Reading a computed minibinder series against a DUF995 domain-containing protein

The target is a DUF995 domain-containing protein from Mesorhizobium, and the chain used may be only one domain of it: MFLLALCGQTALSGTAHAAAAKDGRPAGKVIAPAPTAYELQLLYADRTWIWKNGAAFFAQDNRRLQAWTSGQDTTSVAEGRWLVTKDGKMCMELAWRSKGYTGEQHRTCYSHRIQGLNIEQRKDPDGEWYGFKRSPEDPSDEYKKFEAGDTKGAQFEVTRKLVDAKK
The binder is a 71-residue minibinder, and the series starts from this sequence: MPFFIEDKDGDEFYGLAKNVEQIAEYAAEENEGISDKDAIKFARSMLKRLNFSKSESKVFMKAFKKYLKKR

Computed backbone of the complex, before any changes:
Amino acid sequence: MFLLALCGQTALSGTAHAAAAKDGRPAGKVIAPAPTAYELQLLYADRTWIWKNGAAFFAQDNRRLQAWTSGQDTTSVAEGRWLVTKDGKMCMELAWRSKGYTGEQHRTCYSHRIQGLNIEQRKDPDGEWYGFKRSPEDPSDEYKKFEAGDTKGAQFEVTRKLVDAKK
Amino acid sequence: MPFFIEDKDGDEFYGLAKNVEQIAEYAAEENEGISDKDAIKFARSMLKRLNFSKSESKVFMKAFKKYLKKR
């Protein structure tokens, strides 16, 4: 998005801005902006998104994406790539596998929107919007589940070896 | 250089950056036609939304300003 110069607080509708250019619109519409692709890249690249009993690492190199889950009833890993779009999405393209099973590659996307200093997220196509990263921070922000770096890479490798072991 | 890549389904997405400094380079290049002052203001607003530390912000802004001079 850019409107440009005029996108900020002016709420002015004079230009298609944003930098406009393209992401500017004719006067008279108020559109919640999305983070730029570069803002999303800064949010996701070289970070680990952690969930219960698993995590995903978003590598900067070649947009690699690695994920694992290792719970009592589930041991699986996924590998693939991630991407960001100019309209505020991050998408994961992953194929999950477990012992004896390899799934198809699927794309899962998350949309983002800006409300003031806050970023909200939803799982596409029909997820509810929730706080992703707010300023000031909120304990319920989904971004609190992110760590800088490949902080769970060793666990990925352990899980991958279990899934790929021949027995 | 920043560029769009189409995937097999026709969706466009941004090309790869190798590190934070290259992200800053690509972001600076996207601000063509905008004064350096306005581009810097936009970048600082973005970094504030991201809650970058002072040290992270310095790294990004140093690279961003460097590449604004080169355009």
């Amino acid at each position: 998005m850019f409107l440009l110069a005029l996108c900020g607080q002016t709420a002015l509708s004079g230009t298609a801005h944003a930098a406009a250019a393209k992401d500017g619109r004719p006067a008279g519409k108020v559109i919640a902006p999305a983070p730029t692709a570069y803002e999303l890249q800064l949010l996701y690249a070289d970070r680990t998104w952690i969930w219960k009993n698993g995590a995903a690492f978003f590598a900067q190199d070649n947009r690699r994406l690695q994920a694992w889950t290792s719970g009592q009833d589930t041991t699986s890993v996924a590998e693939g790539r991630w991407l960001v779009t100019k309209d505020g999405k991050m998408c994961m393209e992953l194929a999950w596998r477990s012992k004896g099973y390899t799934g198809e590659q699927h794309r899962t996307c998350y949309s983002h929107r800006i409300q003031g200093l806050n970023i909200e997220q939803r799982k596409d196509p029909d997820g509810e919007w929730y706080g992703f990263k707010r300023s000031p921070e909120d304990p319920s922000d989904e971004y609190k589940k992110f760590e800088a770096g490949d902080t769970k890479g060793a666990q990925f490798e352990v899980t991958r070896k279990l899934v790929d072991a021949k027995k | 250089m920043p560029f769009f890549i189409e995937d097999k389904d026709g969706d466009e997405f941004y090309g790869l950056a190798k590190n934070v400094e290259q992200i800053a380079e690509y972001a600076a290049e996207e601000n063509e036609g905008i004064s350096d002052k306005d581009a810097i203001k936009f970048a600082r607003s973005m970094l504030k939304r991201l809650n970058f530390s002072k040290s992270e912000s310095k790294v990004f802004m140093k690279a961003f300003k460097k590449y604004l001079k080169k355009r």

Every binding verdict below comes from a computed prediction about the interface, and the structures are modelled too; nothing here is measured.

The target site has two characters. One is a helix offering Ala37, Tyr38, Glu39, Gln41, Leu42 and Leu43, which is mostly greasy with one aromatic ring and one acid. The other is a set of strands and loops rich in positive charge, including Arg63, Lys86 and Arg107, with Leu83 and Val84 among them. Lys133, Ile114 and Leu117 lie at a further edge. The starting binder puts its first two strands, with Phe4, Asp7, Asp11, Glu12, Phe13 and Tyr14, against the charged part. Its helices 1 and 2 cover the target helix, and binder Arg49 pairs with target Glu39. Each candidate below is compared with the reference, meaning the best design so far.

The first candidate carries p.Asp7Tyr and p.Arg49Trp. Introduced into the binder, the pair gives a predicted affinity that is badly compromised, so the starting design remains the reference. Asp7, on strand 1, forms a salt bridge with target Arg107, although target Glu93 sits close by with the same charge. Arg49, on helix 2, forms a salt bridge with target Glu39 and packs against Ile114 and Leu117. Neither replacement has a contact to judge, because the model doesn't settle on a pose. A fair inference is that two neutral aromatics can't replace two charged partners.

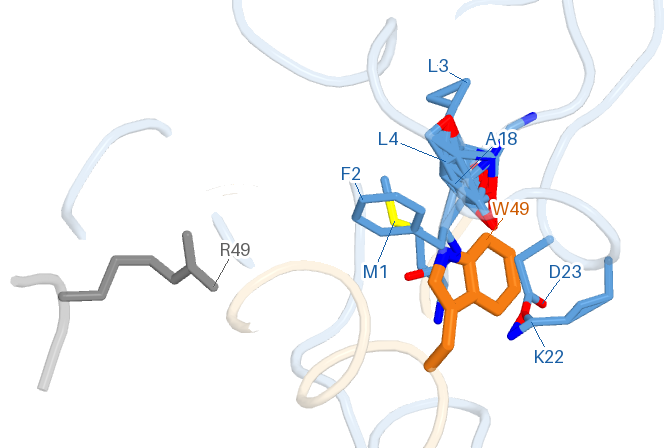
Close-up of p.Arg49Trp laid onto the earlier design's pose, with the old side chain gray, the new one orange, and target residues including Met1, Phe2, Leu3 and Leu4 in blue. These views use one predicted model apiece and draw its polar contacts as dashes; some don't hold up in repeat predictions, and the text doesn't count them.

Next come p.Asp11Asn and p.Tyr14Thr, both on strand 2. What they produce, where the target is concerned, is weaker predicted binding, and the reference is unchanged. Asp11 makes a salt bridge with target Arg107. Tyr14 packs on target Ala37, Tyr38 and Lys86 while its backbone pairs with that of Val84. The new side chains can't be placed reliably. Asparagine has no charge to offer Arg107 and threonine is much smaller than tyrosine, so either loss may contribute; the pair can't be separated.

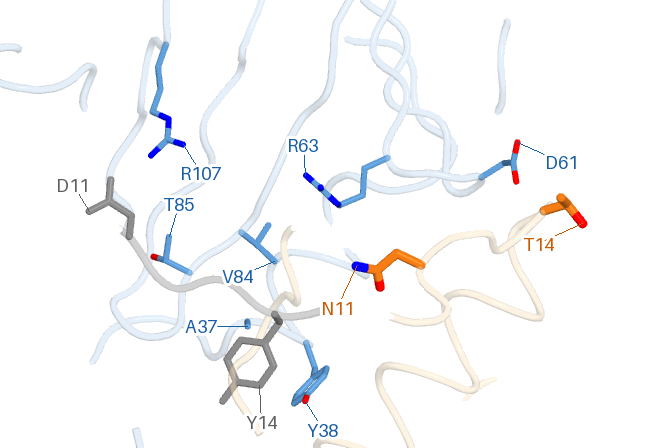
Close-up of p.Tyr14Thr and p.Asp11Asn laid onto the earlier design's pose, near target Ala37, Tyr38, Val84 and Arg107.

Another candidate combines p.Ala17Lys with p.Ala27Phe. For this variant, predicted affinity for the target falls relative to the reference, which stays in place. Ala17 is in a loop and only grazes target Gln41 and Gln60; Ala27 is on helix 1 and packs on target Tyr38. The modelled pose is too uncertain to give new contacts. Both swaps put a much larger side chain where alanine sat, so crowding is a reasonable suspicion, though not a demonstrated one.

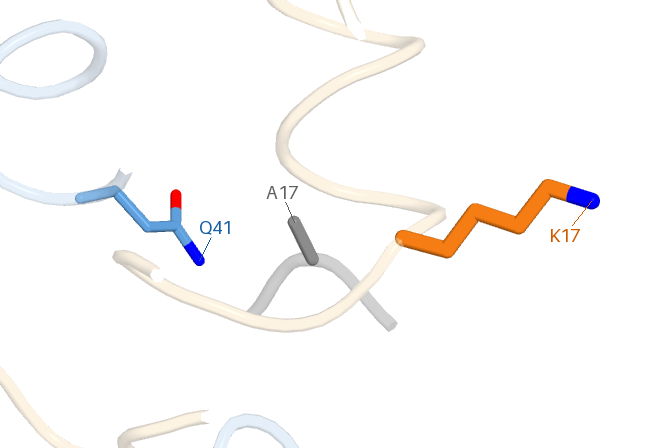
Close-up of p.Ala17Lys laid onto the earlier design's pose, beside target Gln41.

Now take p.Asp7Pro with p.Ala17Val. Should these be adopted, the target is expected to be held more weakly, and the reference carries on as before. Position 7 again gives up its salt bridge to target Arg107, while position 17 has only light contact with Gln41 and Gln60 to begin with. The prediction offers no dependable view of what Pro7 or Val17 touches. Losing the negative charge opposite Arg107 is the likelier problem, but the valine can't be cleared.

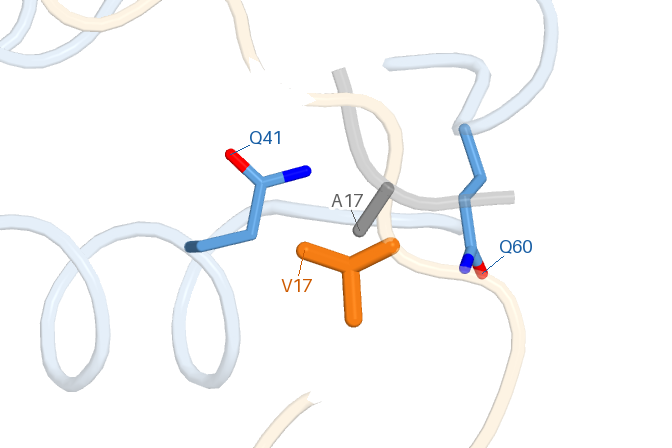
Close-up of p.Ala17Val near target Gln41 and Gln60.

This candidate has four swaps: p.Leu16Ile, p.Ala27Tyr, p.Glu30Arg and p.Phe42Ile. Against the reference, it loses on predicted affinity by a wide margin, and none of the four is kept. In the reference, loop residue Leu16 packs on target Asn62 and Arg63, Ala27 and Glu30 on helix 1 both pack on Tyr38, and Phe42 on helix 2 packs on Thr36. None of the replacements has a trustworthy modelled position. One possible factor is the bulk of Tyr27 in place of a small alanine against Tyr38, but four simultaneous changes leave the blame open.

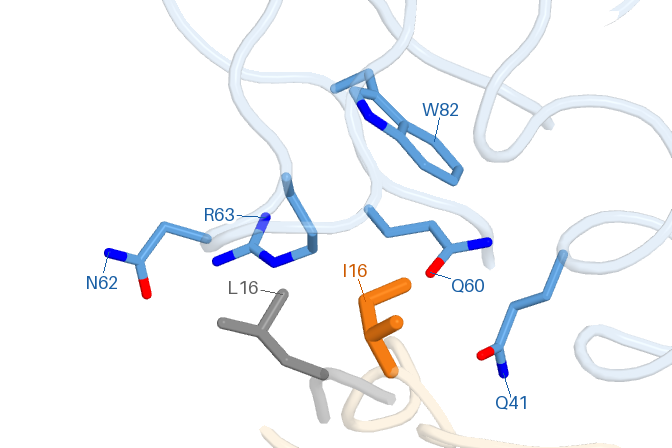
Close-up of p.Leu16Ile with target Gln60, Asn62, Arg63 and Trp82 nearby.

The next pair is p.Pro2Glu and p.Leu16Phe. If you make both in this binder, predicted binding to the target goes down, so the starting design is still the reference. Pro2 sits in a loop and has only a marginal contact with target Tyr38. Leu16 is the loop residue packed on Asn62 and Arg63. Without a reliable pose for the variant, the contacts don't explain the drop, and it can't be assigned to either position.

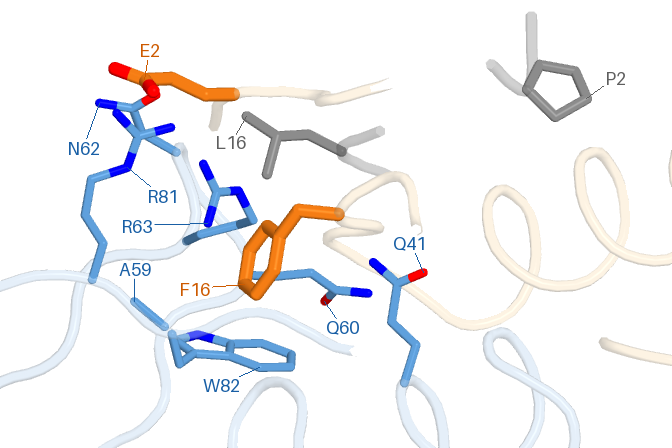
Close-up of p.Leu16Phe and p.Pro2Glu laid onto the earlier design's pose, near target Gln60, Asn62, Arg63 and Arg81.

Here the swaps are p.Phe3Asn, p.Asp9Tyr, p.Phe13Ile and p.Tyr14Leu. Introduced into the binder, they give a predicted affinity that is greatly improved, and all four go into the new reference. Phe3 and Asp9, both in loops, have no steady target contact beforehand; Asn3 now hydrogen-bonds to target Tyr38 and Tyr9 packs on Arg107. On strand 2, Phe13 packs on Arg63 and Leu83, whereas Ile13 keeps only Leu83. Leu14 keeps Ala37, Tyr38 and the backbone pairing with Val84, drops Lys86, and adds packing on Gln41 and Val84 plus a hydrogen bond from its backbone to Arg63. The whole pose also shifts, bringing Phe4 onto Tyr38 and Asp11 onto Thr85, though Asp11 also comes near the like-charged Asp87. Two formerly idle positions gaining contacts probably helps, but no single swap can claim the result.

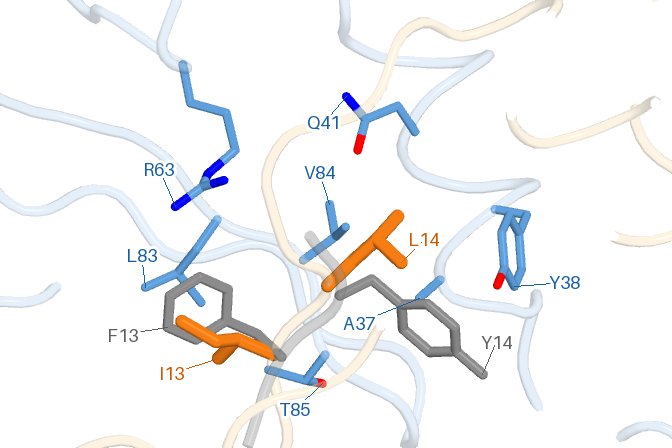
Close-up of p.Tyr14Leu and p.Phe13Ile with target Ala37, Tyr38, Gln41, Leu83 and Val84.

On that new reference, a candidate tries p.Lys18Met and p.Glu56Ser. What this combination produces, where the target is concerned, is much weaker predicted binding, and neither swap is retained. Lys18, in the loop after strand 2, scarcely meets target Gln60. Met18 gains packing on Tyr38 and a backbone hydrogen bond to Gln60. Position 56, on helix 3, has no steady contact before or after. The pose moves, however, and neighboring Leu16 loses its packing on Asn62 and Arg63, gaining only a backbone hydrogen bond to Arg63. That loss may outweigh what Met18 gains locally.

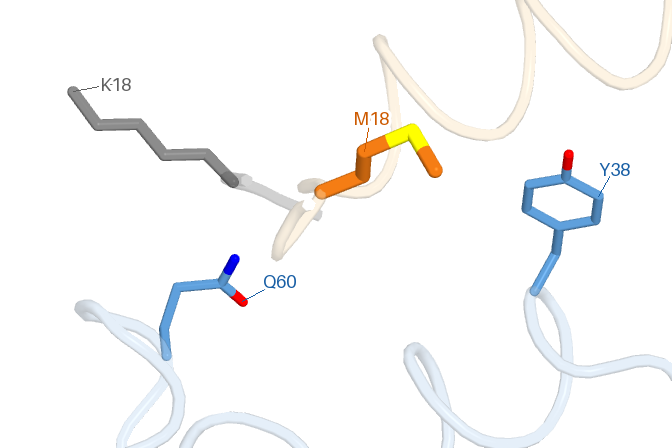
Close-up of p.Lys18Met near target Tyr38 and Gln60.

Two loop swaps follow, p.Leu16Asp and p.Asn51Gly. For this variant, predicted affinity for the target rises relative to the reference, and both swaps are carried forward. Leu16 packs on target Asn62 and Arg63; Asp16 still packs on Asn62 and now makes salt bridges with both Arg63 and Arg81. Asn51 gives up more than it gains: its hydrogen bonds to Lys133 and its packing on Arg134 and Ser135 go, leaving Gly51 with a faint contact to Lys133. Elsewhere, Lys48 packs on Leu117 and Leu14 loses its backbone hydrogen bond to Arg63. The negative charge placed between two arginines is the most plausible source of the gain, although the glycine comes along untested on its own.

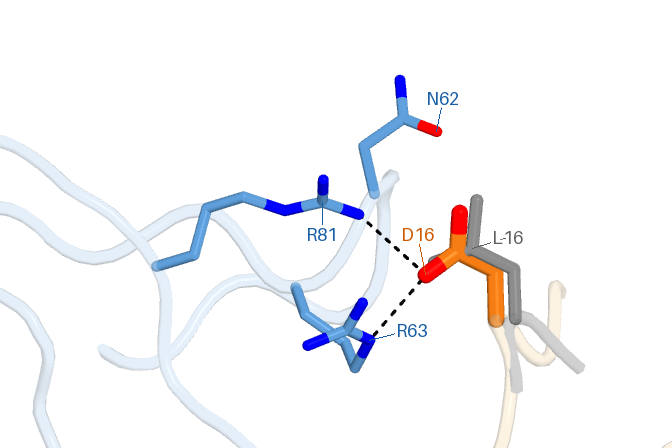
Close-up of p.Leu16Asp with target Asn62, Arg63 and Arg81.

The strand 2 pair p.Glu12Asp and p.Leu14Tyr is next. Should it be adopted, the target is expected to be held much more weakly, so the reference keeps Glu12 and Leu14. Asp12 preserves the backbone pairing with target Lys86 and the packing on it, but the salt bridge is gone. Tyr14 shows the same contacts as Leu14, with Ala37, Tyr38, Gln41 and Val84. Glu30 also loses its hydrogen bond to Tyr38. An acid one carbon shorter may fall short of Lys86, while the contact pattern at 14 gives no clue about the tyrosine.

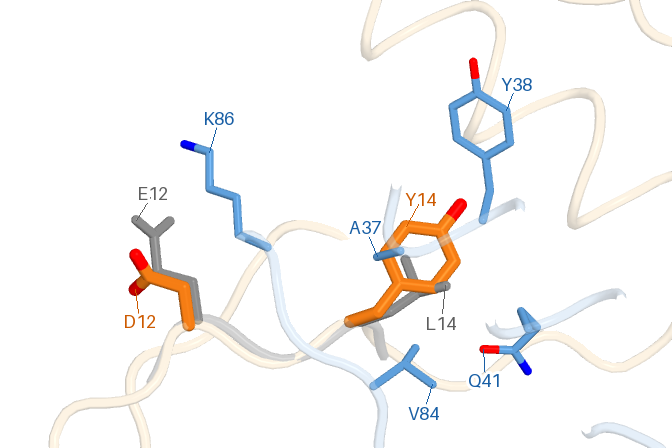
Close-up of p.Leu14Tyr and p.Glu12Asp with target Ala37, Tyr38, Val84 and Lys86.

Consider p.Ile13Glu, p.Asp16Tyr, p.Lys18Arg and p.Arg49Lys together. Against the reference, this variant loses heavily on predicted affinity, and all four positions stay as they are. Ile13 packs on target Leu83, Asp16 bridges Arg63 and Arg81, Lys18 only skims Gln60, and Arg49 pairs with Glu39, packs on Ile114 and Leu117 and hydrogen-bonds to Lys133 through its backbone. The new side chains have no settled placement. Tyrosine at 16 removes the charge facing two arginines, which is a likely part of the cost; the milder swaps at 18 and 49 can't be judged from this.

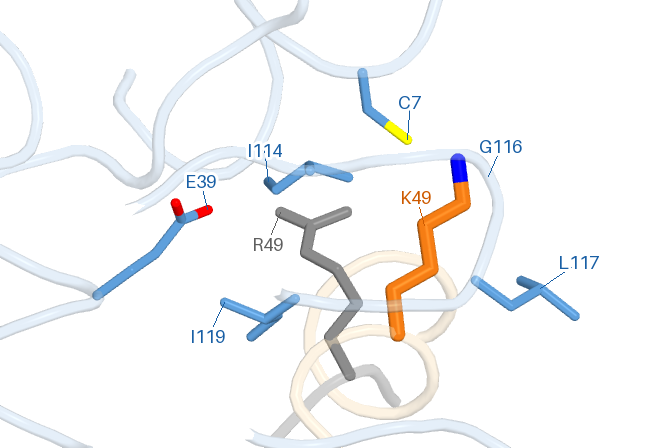
Close-up of p.Arg49Lys near target Glu39, Ile114, Leu117 and Ile119.

Another set of four is p.Asp7Val, p.Glu12Asp, p.Glu30Val and p.Gly51Tyr. If you make these in this binder, predicted binding to the target goes down sharply, and the reference is untouched. Asp7 has its salt bridge with target Arg107, Glu12 has one with Lys86, and Glu30 both packs on and hydrogen-bonds to Tyr38. Gly51 has little to do with Lys133. The resulting interface is modelled without confidence, so there are no new contacts to compare. Valine at 7 and 30 strips out two acids that make polar contacts, which fits the direction but doesn't divide the blame.

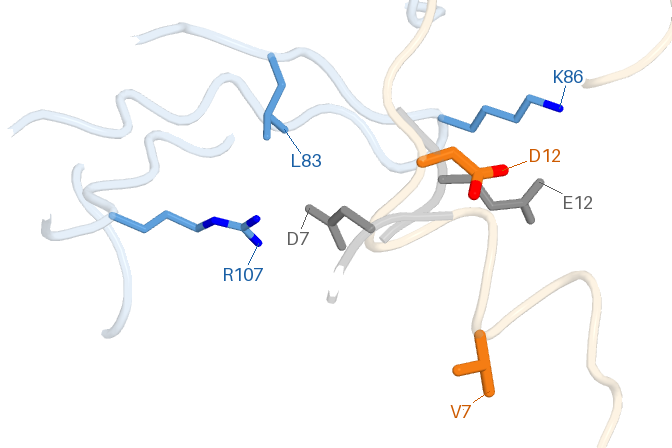
Close-up of p.Glu12Asp and p.Asp7Val near target Leu83, Lys86 and Arg107.

The following candidate carries p.Lys18Asn, p.Asn19Gln, p.Ile23Trp and p.Tyr26Thr. Introduced into the binder, the set gives a predicted affinity that is severely compromised, and nothing is adopted. Lys18 and Asn19 are loop residues that lightly touch target Gln60. Ile23 and Tyr26 sit on helix 1, the first packing on Tyr38, Gln41 and Leu42, the second on Tyr38. No replacement contact can be read with any assurance. Thr26 lacks the aromatic ring that faces Tyr38, and that may matter, as may the much larger Trp23.

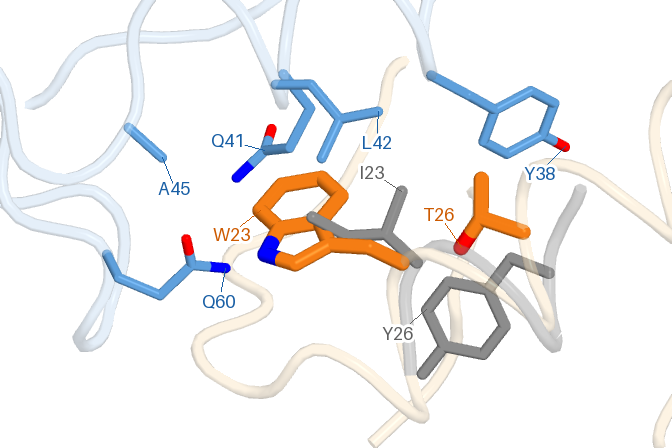
Close-up of p.Ile23Trp and p.Tyr26Thr laid onto the earlier design's pose, near target Tyr38, Gln41 and Leu42.

Now p.Asp7Glu is paired with p.Tyr9Val. What they produce, where the target is concerned, is much weaker predicted binding, leaving Asp7 and Tyr9 in the reference. Both residues address target Arg107, Asp7 by a salt bridge and Tyr9 by packing. The variant's own contacts remain unresolved. Glu7 keeps the negative charge, so charge alone evidently doesn't rescue this pair; losing the aromatic ring at 9 is a possible reason.

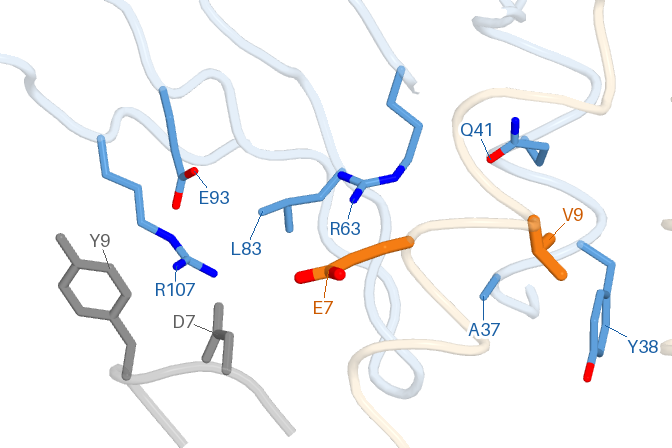
Close-up of p.Asp7Glu and p.Tyr9Val laid onto the earlier design's pose, near target Leu83, Glu93 and Arg107.

A further candidate has p.Leu14Tyr and p.Lys18Glu. For this variant, predicted affinity for the target falls far below the reference, which keeps Leu14 and Lys18. Tyr14 again reproduces leucine's packing on target Ala37, Tyr38, Gln41 and Val84 and its backbone pairing, and Glu18 touches Gln60 as lightly as lysine does. The differences lie around Tyr38: Met46 gains packing there, while Phe4 and Tyr26 lose theirs and Glu30 loses its hydrogen bond. The bulkier tyrosine may disturb those neighbors, though Glu18 is present too.

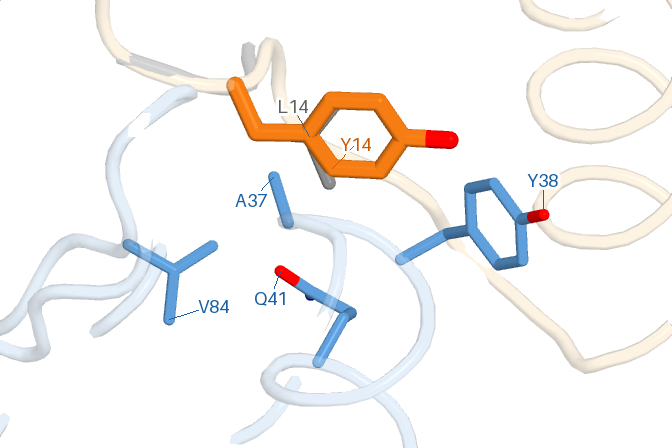
Close-up of p.Leu14Tyr with target Ala37, Tyr38, Gln41 and Val84.

Then there are p.Phe4Trp and p.Asn19His. Should they be adopted, the target is expected to be held far more weakly, so the reference stands. Phe4, on strand 1, packs on target Ala37, Tyr38 and Lys86; loop residue Asn19 barely reaches Gln60. The model is unsure where either new side chain goes. Tryptophan keeps the aromatic character but is larger, so size is a possible issue at position 4.

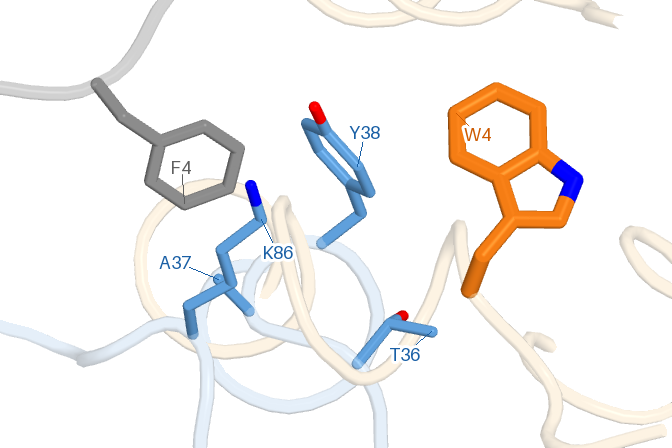
Close-up of p.Phe4Trp laid onto the earlier design's pose, near target Thr36, Ala37, Tyr38 and Lys86.

This candidate brings p.Glu30Asp and p.Leu50Val. Against the reference, it wins on predicted affinity, and both swaps are taken up. Asp30, on helix 1, keeps the hydrogen bond to target Tyr38 and the packing on it. Val50, on helix 2, keeps its packing on Glu39, Leu42 and Leu43 and its backbone hydrogen bond to Lys133. Each side chain is slightly shorter but similar in character. The only other change is that Met46 packs on Tyr38 instead of Leu42, so the contacts don't really explain the gain.

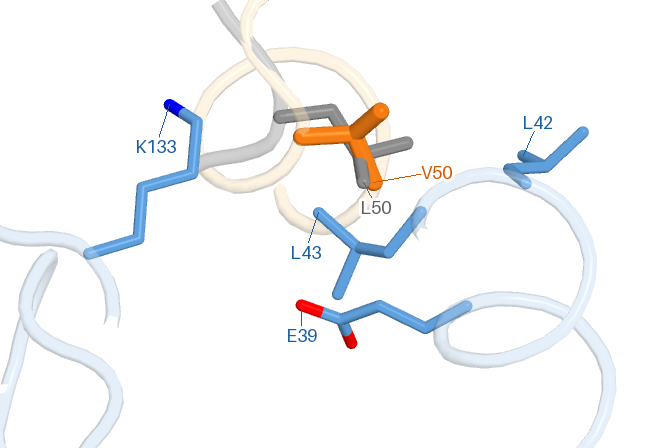
Close-up of p.Leu50Val with target Glu39, Leu42, Leu43 and Lys133.

That last candidate is the best of the series, predicted to bind far better than the starting design, with a confidently modelled interface. It carries eight swaps: p.Phe3Asn, p.Asp9Tyr, p.Phe13Ile, p.Tyr14Leu, p.Leu16Asp, p.Glu30Asp, p.Leu50Val and p.Asn51Gly. Its sequence: MPNFIEDKYGDEILGDAKNVEQIAEYAAEDNEGISDKDAIKFARSMLKRVGFSKSESKVFMKAFKKYLKKR

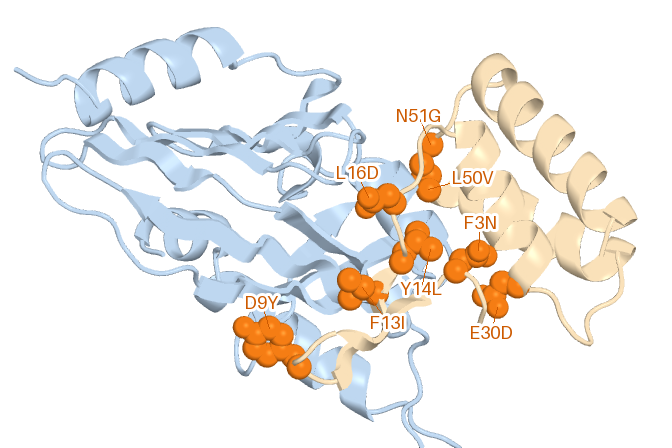
The whole final complex, with the target pale blue, the binder pale orange, and the side chains that differ from the start shown as orange spheres.

So what does this target want from a binder? On its basic side, the predictions favor acids: Asp7 and Asp11 toward Arg107, Glu12 toward Lys86, and Asp16 between Arg63 and Arg81. At 16, leucine gives way to aspartate in an improved pair, while candidates with isoleucine, phenylalanine or tyrosine all lose. At 7, tyrosine, proline, valine and even glutamate appear only in losing sets, so keep aspartate itself. Aspartate at 12 loses both times it appears, which favors glutamate's longer reach.

Around Tyr38, the predictions favor a snug, mostly greasy surface: Phe4, Leu14, Ile23, Tyr26 and a small Ala27, with an acid at 30 that can hydrogen-bond. Leucine at 14 arrives in a winning set, and both returns to tyrosine lose, although each has a companion swap. Bulky aromatics at 27 also fare poorly in company. On helix 2, keep Arg49 for Glu39 and a compact aliphatic at 50 for Leu42 and Leu43. Tyr9 is worth keeping for its packing on Arg107, and Ile13 for Leu83.

The things to avoid are neutral side chains where an acid faces a target arginine or lysine, and extra bulk against Tyr38. Be wary, too, of counting contacts: Met18 gains some and its candidate still loses, while Gly51 gives some up in a candidate that improves. Since every candidate combines at least two swaps, these are preferences suggested by the predictions; single-swap variants would be the way to separate them.